The target is a VapC family toxin from a type II toxin-antitoxin system of Tetrasphaera.

Target sequence: MIIETSALVSILLDEPESVRLTRAVSTANRRWLSVANYVEASVVLQRRFGTARLADVDRLCTALQISIRSVTPRMGDLAVQAHVRYGQGSGHPAGLNFGDCFAYALAMDSGQPLLFVGRDFARTDVPAAAW

Starting nanobody, numbered sequentially along the chain: QVQLQQSGGGLVQAGGSLRLSCAASGRTSSIFYTGWFRQAPGKEREFVGGIVVDDGIATYADSVRGRFTISRDDAKATVYLQMNSLKPEDTAVYYCATLLVYRVDGIRIFELIWGQGTQVTVSS

Predicted starting complex, target first:
């Protein structure tokens, strides 16, 4: 399963979905996170809570056995194509942002379902992980 | 802090049964999930099954589904792995691992605690 920023942040914060998302991640066979989404989630926490909480992303990844995956040139190409097709300003209602495109790319390249919160990815052809 | 003490294991003939225990002590109210993992010599550690404390729902790896059962005793803060119809392929060191979840300043903190391991040997 591919984990992306919205799911990761929801698990870390006391949001209504956090328990269900944590169960889904804990029982998955594989748990991958693009390094782009790792950075994005870390920036979200840094902006909201300051630098004191940055270690919490690393602690979560270790505790849930999440593997952080490099962005290769191939992943970069897939992310660009995702933005052309589904990105903000493309005219498509999915409206994927910069970080979303890397999560999309990793899911499509690996053939793994994407765990996400909200509607943006639901409007794409990415396979969705159940939660 | 939480500590895990494993017990139960040993040598059993194929077709036999064993029950493993994972007893938690300390701040056990932080326990969200307890999983069982196993590692055979020269192989990577693999998921066996796990149980979420909140709803008591257990999940299992395909290789053990129908043969292994996870249960818990909340009063003793103990999780059990009942292993039935054991095969030589089940021979491994079995580990329990407990995911702790607690809050600090509106953020959930996650910690994974491992038991010491228990040898299970299934003879043909």
């Amino acid at each position: 399963m591919i984990i992306e920023t919205s799911a990761l942040v929801s698990i870390l914060l006391d949001e209504p979905e956090s328990v269900r998302l944590t169960r889904a991640v804990s029982t998955a066979n594989r748990r991958w996170l693009s390094v782009a989404n790792y950075v994005e989630a870390s920036v979200v926490l840094q902006r909201r809570f300051g630098t004191a909480r940055l270690a919490d992303v690393d602690r979560l990844c270790t505790a849930l056995q999440i593997s952080i995956r490099s962005v290769t040139p191939r992943m970069g190409d897939l992310a660009v194509q995702a933005h052309v097709r589904y990105g903000q300003g493309s005219g498509h209602p999915a409206g994927l942002n910069f970080g979303d495109c890397f999560a999309y790319a990793l899911a499509m390249d690996s053939g793994q379902p994407l765990l996400f919160v909200g509607r943006d990815f639901a409007r794409t052809d990415v396979p969705a992980a159940a939660w | 802090q939480v500590q895990l003490q494993q017990s139960g294991g040993g040598l059993v003939q194929a077709g036999g049964s064993l029950r493993l225990s994972c007893a938690a002590s300390g701040r056990t109210s932080s326990i969200f999930y307890t999983g069982w993992f196993r590692q055979a010599p020269g192989k990577e550690r693999e998921f066996v099954g796990g149980i979420v404390v909140d709803d008591g729902i257990a999940t299992y790896a395909d290789s053990v589904r129908g043969r292994f059962t996870i249960s818990r005793d909340d009063a003793k803060a103990t999780v059990y792995l009942q292993m039935n119809s054991l095969k030589p392929e089940d021979t491994a060191v079995y580990y329990c691992a407990t995911l702790l979840v607690y809050r600090v300043d509106g953020i959930r903190i996650f910690e994974l605690i491992w038991g010491q391991g228990t040898q299970v040997t299934v003879s043909s």

All structures and binding outcomes here are computed predictions, not measurements.

The first mutant is Y33→S + D54→S. In the binder's CDR1, Y33 rests against the target's helical residues S26 and T27, while D54 in CDR2 has no lasting contact. If the binder undergoes these swaps, its complex with the target is predicted to form far more readily. S33 makes no stable contact, and S54 only grazes target V19. Removing the bulky ring may let the binder settle better against the helix, but the two effects cannot be separated. This mutant becomes the current lead.

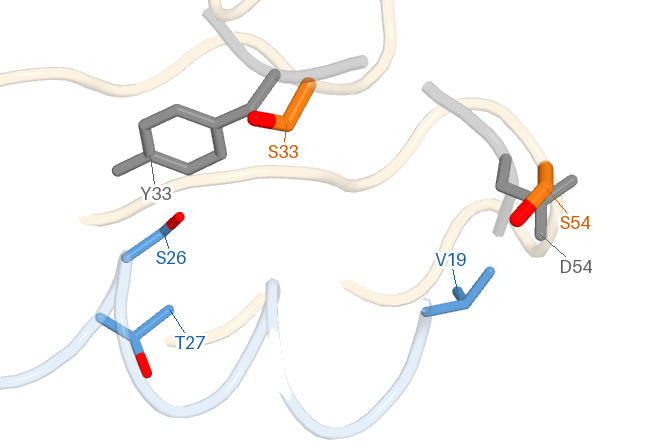
Y33→S + D54→S, with old side chains in gray, new ones in orange, and target V19, S26 and T27 in blue. These views use one predicted model apiece and draw its polar contacts as dashes; the discussion ignores those that don't recur across predictions.

F110→W enlarges a CDR3 ring that lies against the target's hydrophobic I11 and L60. With this swap, modelled binding gets worse. W110 keeps both contacts and reaches target T22, but binder R103 stops packing against target D14, and binder R108 loses a hydrogen bond to the backbone of target I11. The indole may be too large to fit without disturbing the loop. F110 stays.

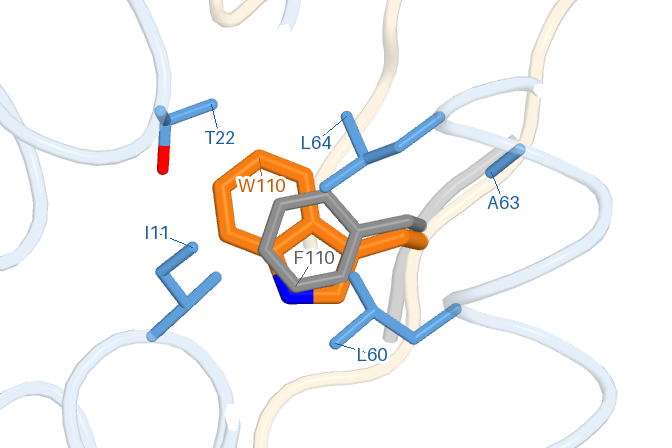
F110→W beside target I11, T22, L60, A63 and L64.

R108→Y + I109→Y changes two CDR3 neighbors. R108 forms a salt bridge with target D14 and hydrogen bonds to target S18 and the backbone of I11 and L12, while I109 only brushes target R53 and D56. From what the model says, the pair likely diminishes binding greatly. No reliable pose emerges. Losing arginine's charge and hydrogen bonds is a plausible cause, though Y109 may contribute. Neither swap is kept.

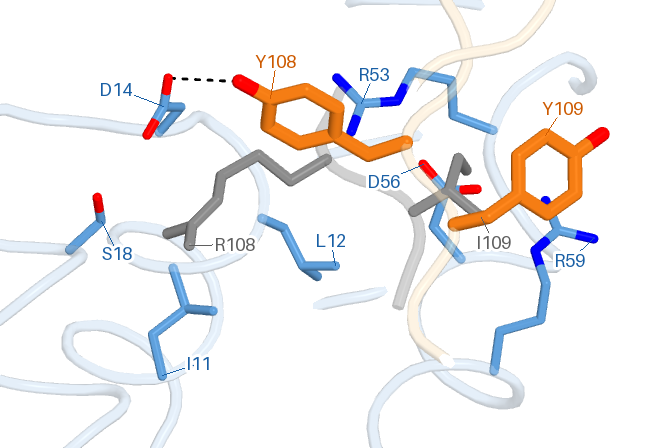
R108→Y + I109→Y with target I11, L12, D14, S18, R53, D56 and R59.

D55→M replaces a CDR2 aspartate that forms a salt bridge with target R23. Its computed effect on binding is strongly unfavorable. M55 lies against target V19, T22 and R23, and the binder shifts. Its F37, F47 and F110 gain contacts with target T62, Q65 and D56, respectively, while its F32, F47 and V52 lose those with target V19, T27 and R23. The charge pair probably holds the binder in register along this helix, so D55 stays.

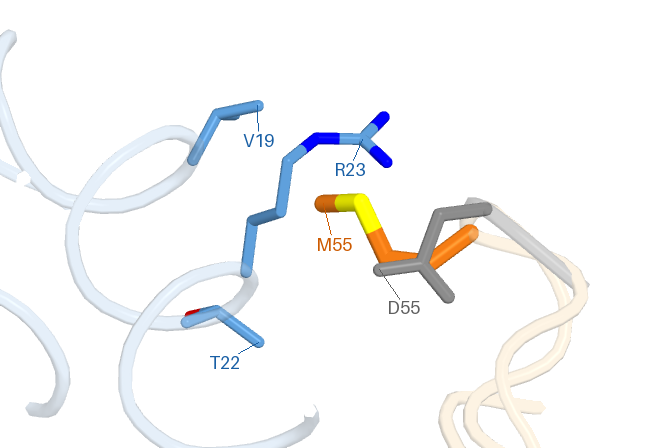
D55→M near target V19, T22 and R23, with the old binder laid onto the new pose.

In F32→Y + I57→K, the CDR1 residue F32 starts out against target V19 and T22, and I57 in CDR2 skims target R23. Under these swaps, predicted affinity goes down sharply. Y32 still meets T22 but trades packing against V19 for a hydrogen bond to its backbone, and K57 finds no steady partner. A hydroxyl may suit this patch less well than a bare ring, although the mutant does not isolate it. The current lead is unchanged.

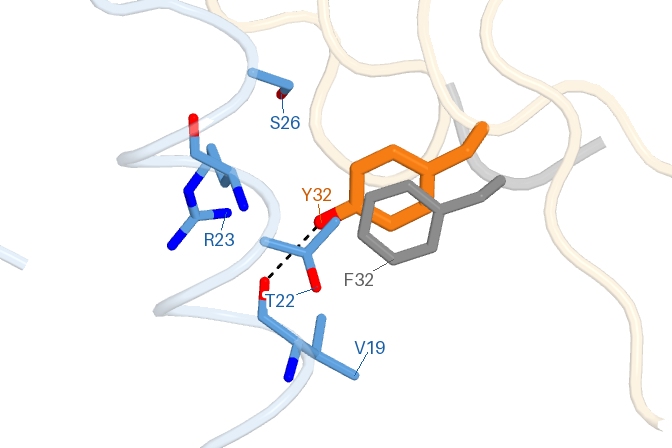
F32→Y beside target V19, T22, R23 and S26.

D105→G + F110→Y alters CDR3, where D105 lightly touches target F49 and R53, and F110 sits against target I11 and L60. Given this pair, the model expects essentially unaltered binding. G105 makes a backbone hydrogen bond to R53. Y110 keeps the ring's packing and bonds to the backbone of I11, while binder R108 loses its own bond there. These gains and losses may cancel, and the mutant is set aside.

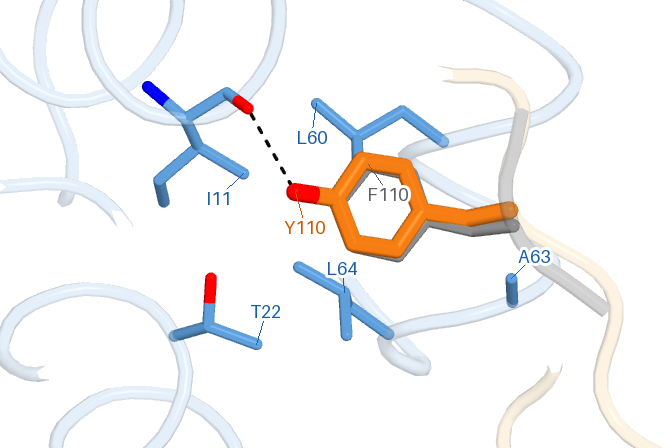
F110→Y among target I11, T22, L60, A63 and L64.

G106→D + I107→V is also in CDR3. G106 grazes target L12 and L13, and I107 leans on target F49, R53 and D56. With both swaps, the complex is predicted to form about as readily as the current lead's. D106 meets F49, and V107 adds L13 to the old contacts. Binder D105 gains a salt bridge with target R53, while binder R103 loses its packing against target D14. This stretch seems able to rearrange without much net effect. Neither swap is carried forward.

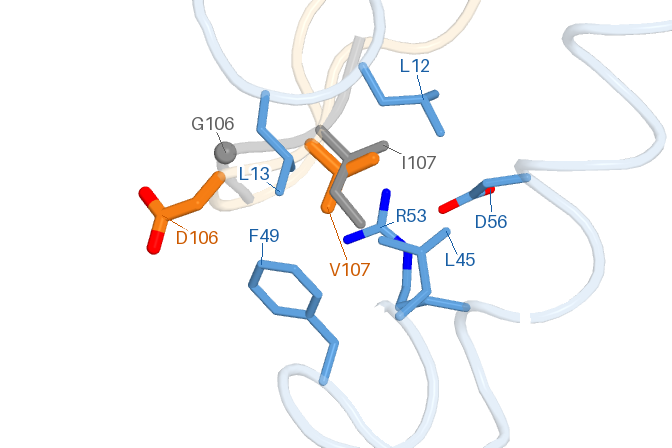
G106→D + I107→V with target L12, L13, L45, F49, R53 and D56.

D55→N + I109→Y neutralizes the CDR2 partner of target R23 and enlarges a CDR3 residue that just reaches target R53 and D56. Here, modelled binding gets much worse. N55 only brushes R23, and Y109 only brushes target R59. Binder R103, V104 and I107 also lose contacts with target D14, R53 and F49. As with methionine at 55, the missing salt bridge is a likely cost, though the CDR3 disturbance may add to it. The current lead stands.

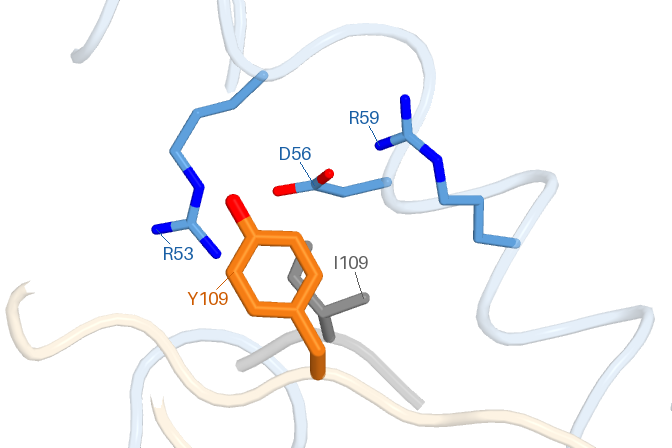
I109→Y near target R53, D56 and R59.

I57→K + F110→Y changes the CDR2 isoleucine that skims target R23 and the CDR3 ring on target I11 and L60. According to the model, the combination likely enhances binding. K57 has no lasting contact, while Y110 adds target T22. The pose shifts, bringing binder F32 against target R23 and framework F47 against the target's loop residues A28 and N29, as binder R103, V104 and I107 give up contacts with target D14, R53 and F49. The new seating may explain the gain, but neither swap can be credited alone. Both enter the current lead.

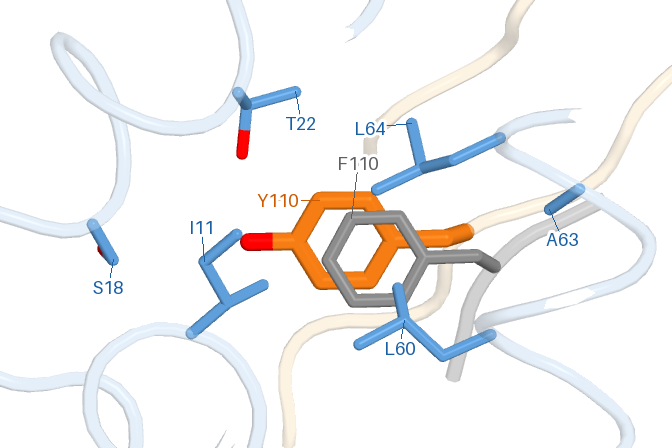
F110→Y with target I11, S18, T22, L60, A63 and L64.

L99→R + R108→T involves two CDR3 positions. L99 nestles against target A63 and L64, and R108 pairs with target D14 and hydrogen bonds to S18. The predicted effect on binding is heavily unfavorable. The model cannot place this mutant with confidence. Putting a charge on a hydrophobic patch and removing a salt bridge could each be responsible. Both swaps are dropped.

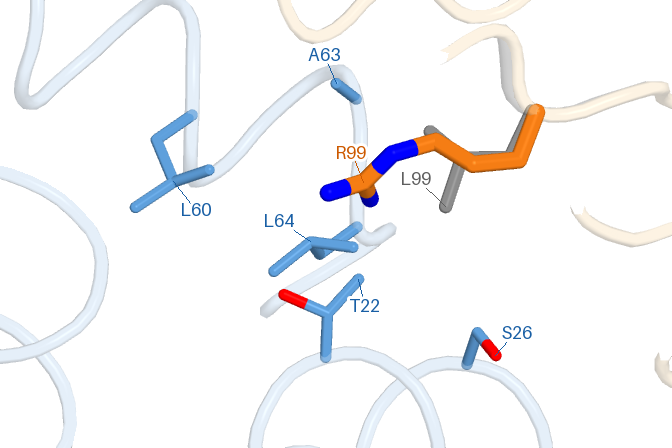
L99→R laid onto the earlier pose, near target T22, S26, L60, A63 and L64.

In V52→F + L112→I, the CDR2 valine touches target R23, and the CDR3 leucine touches target A63 and Q65. Under this pair, computed affinity goes down. F52 adds target T27, while I112 loses Q65. Binder R103 and I107 pick up packing, but binder F47 leaves target A28 and N29, and binder T59 loses its hydrogen bond to the backbone of T27. The larger ring may crowd its neighbors off the helix end, or the lost Q65 contact may matter. The current lead is retained.

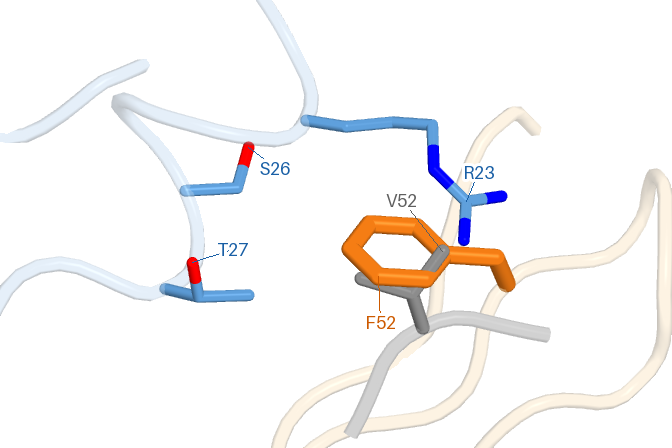
V52→F beside target R23, S26 and T27.

Y110→W replaces the CDR3 tyrosine lying against target I11, T22 and L60. Given this swap, the model expects diminished binding. W110 holds on to I11 and L60 but exchanges T22 for target L12. Tryptophan has now fallen short of both phenylalanine and tyrosine, which suggests that the site fits a single ring better. Y110 stays.

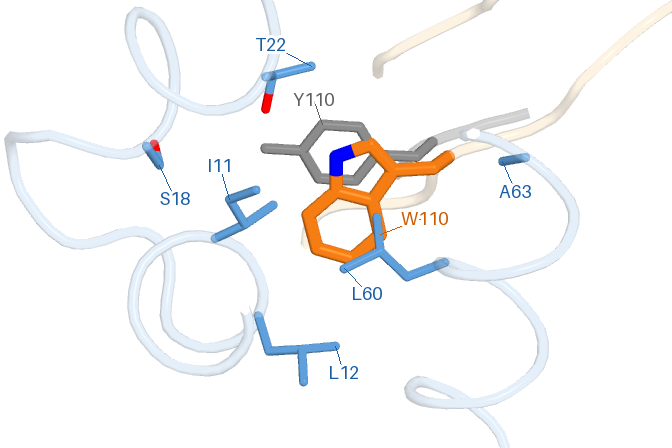
Y110→W among target I11, L12, S18, T22, L60 and A63.

S33→Y + L112→F restores the original CDR1 tyrosine where serine grazes target S26, and replaces the CDR3 leucine against target A63 and Q65. If the binder takes both swaps, the complex is expected to form far less readily. There is no dependable pose to inspect. The result fits the idea that bulk at 33 hinders seating, but F112 could also be at fault. Neither is adopted.

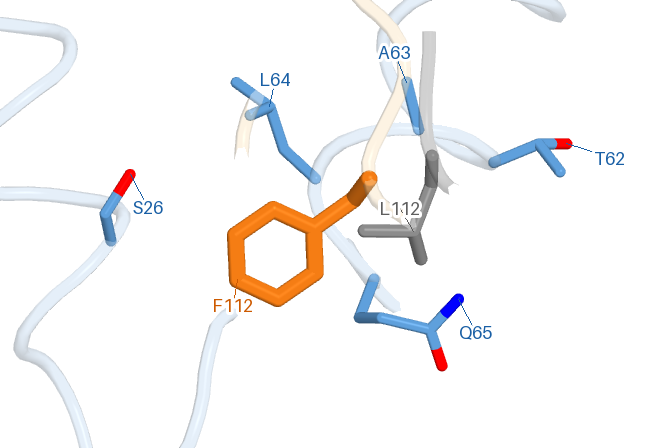
L112→F near target S26, T62, A63, L64 and Q65.

Y110→I + E111→D removes the CDR3 ring from target I11, T22 and L60 and shortens a neighbor that scarcely reaches target A63. When it comes to this pair, predicted binding gets much worse. The binder's placement becomes uncertain. A shorter, branched side chain probably cannot cover the surface that the ring does, although D111 may play a part. The current lead stays as it is.

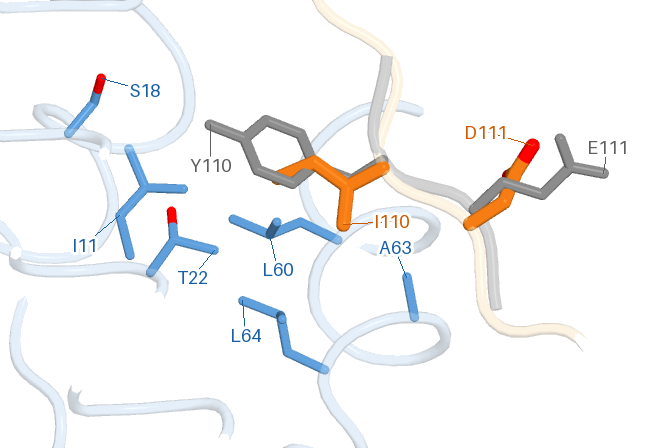
Y110→I + E111→D with target I11, S18, T22, L60, A63 and L64.

L99→F + L112→P replaces two CDR3 leucines that share target A63, with L99 also on target L64 and L112 on target Q65. From what the model says, the swaps likely weaken binding severely. No trustworthy pose is found. Phenylalanine may overfill its site, and proline may distort the base of the loop by restricting the backbone. Both leucines stay.

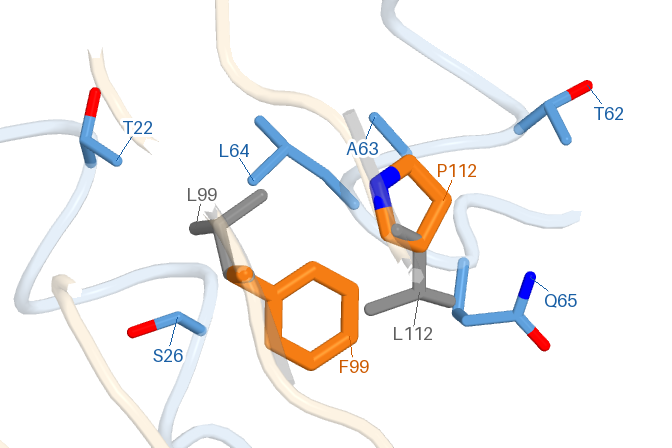
L99→F + L112→P laid onto the earlier pose, near target T22, S26, T62, A63, L64 and Q65.

In T59→V + Y110→L, the CDR2 threonine touches target T27 and hydrogen bonds to its backbone, while Y110 covers target I11, T22 and L60. The modelled effect on binding is very unfavorable. V59 still touches T27 but has no hydroxyl for the bond. L110 contacts target L60 and L64, leaving I11 and T22. Binder R108 trades its bond to target S18 for bonds to T22 and the I11 backbone. Either the lost hydroxyl or the lost ring could explain the drop, and the mutant is discarded.

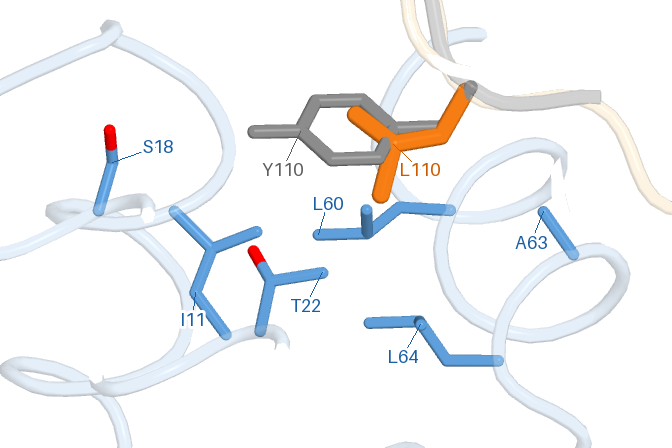
Y110→L among target I11, S18, T22, L60, A63 and L64.

F32→L + L112→Q changes the CDR1 ring spanning target V19, T22 and R23, along with the CDR3 leucine on target A63 and Q65. Under these swaps, expected affinity falls steeply. The model settles on no convincing pose. Leucine offers less surface than phenylalanine and glutamine is more polar than leucine, so hydrophobic packing may suffer at both sites. Neither swap is kept.

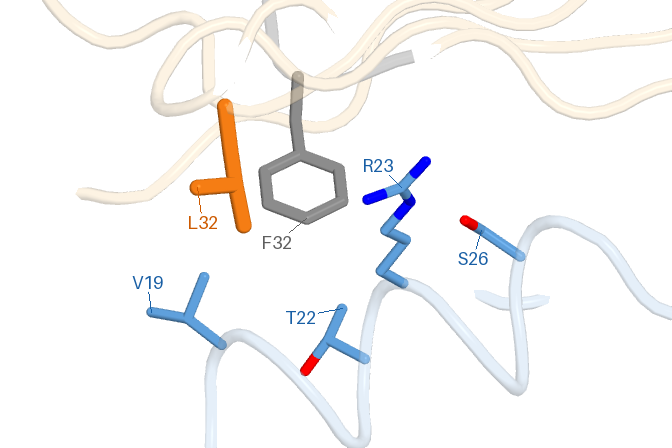
F32→L beside target V19, T22, R23 and S26.

T59→N replaces the CDR2 threonine that rests on target T27 and bonds to its backbone. Given this swap, the model expects improved binding. N59 makes the same kinds of contact with T27, so the contacts alone do not explain the gain. Its amide may reach the backbone with better geometry. This mutant becomes the current lead.

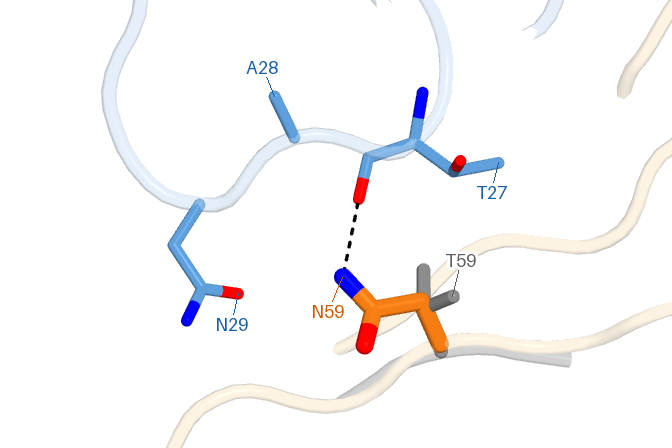
T59→N beside target T27, A28 and N29.

The best design overall carries Y33→S + D54→S + I57→K + T59→N + F110→Y. Its interface is modelled with confidence, and its predicted binding is far better than the starting nanobody's.

Final sequence: QVQLQQSGGGLVQAGGSLRLSCAASGRTSSIFSTGWFRQAPGKEREFVGGIVVSDGKANYADSVRGRFTISRDDAKATVYLQMNSLKPEDTAVYYCATLLVYRVDGIRIYELIWGQGTQVTVSS

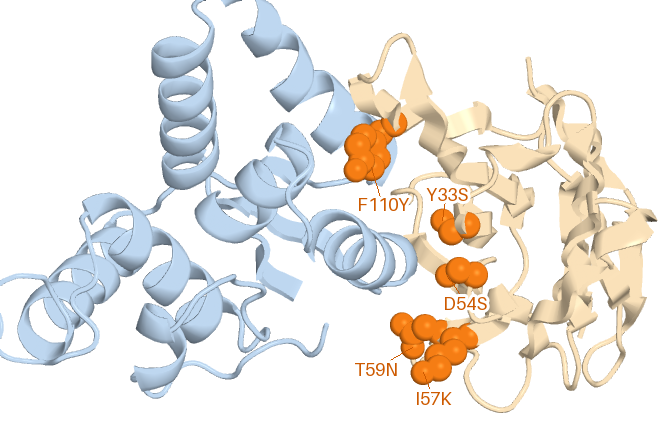
The whole final complex, with the target in pale blue, the binder in pale orange and side chains that differ from the start as orange spheres.

The predictions favor a binder that lies closely along the target helix from V19 to T27. That means phenylalanine at binder position 32, a compact valine at 52, and a small residue at 33, where the final serine hydrogen bonds to target S26. Position 59 does best with a hydrogen bond donor for the backbone of target T27, asparagine ahead of threonine. Aspartate is favored at 55, although its salt bridge to target R23 is not among the final contacts. The framework contributes too, with F47 on target T27 to N29, and F37 and W114 on target Q65.

In CDR3, the predictions favor a single aromatic ring at 110 against target I11 and L60, leucines at 99 and 112 around target A63, and arginines at 103 and 108 facing target D14, though 103 is never varied. Positions 105 to 107 appear tolerant. The clearest things to avoid are tryptophan at 110 and methionine at 55. On the weaker evidence of paired swaps, the predictions also disfavor an aliphatic residue at 110, tyrosine at 33, phenylalanine at 52, valine at 59, and the replacements tried for binder F32, L99, R108 and L112.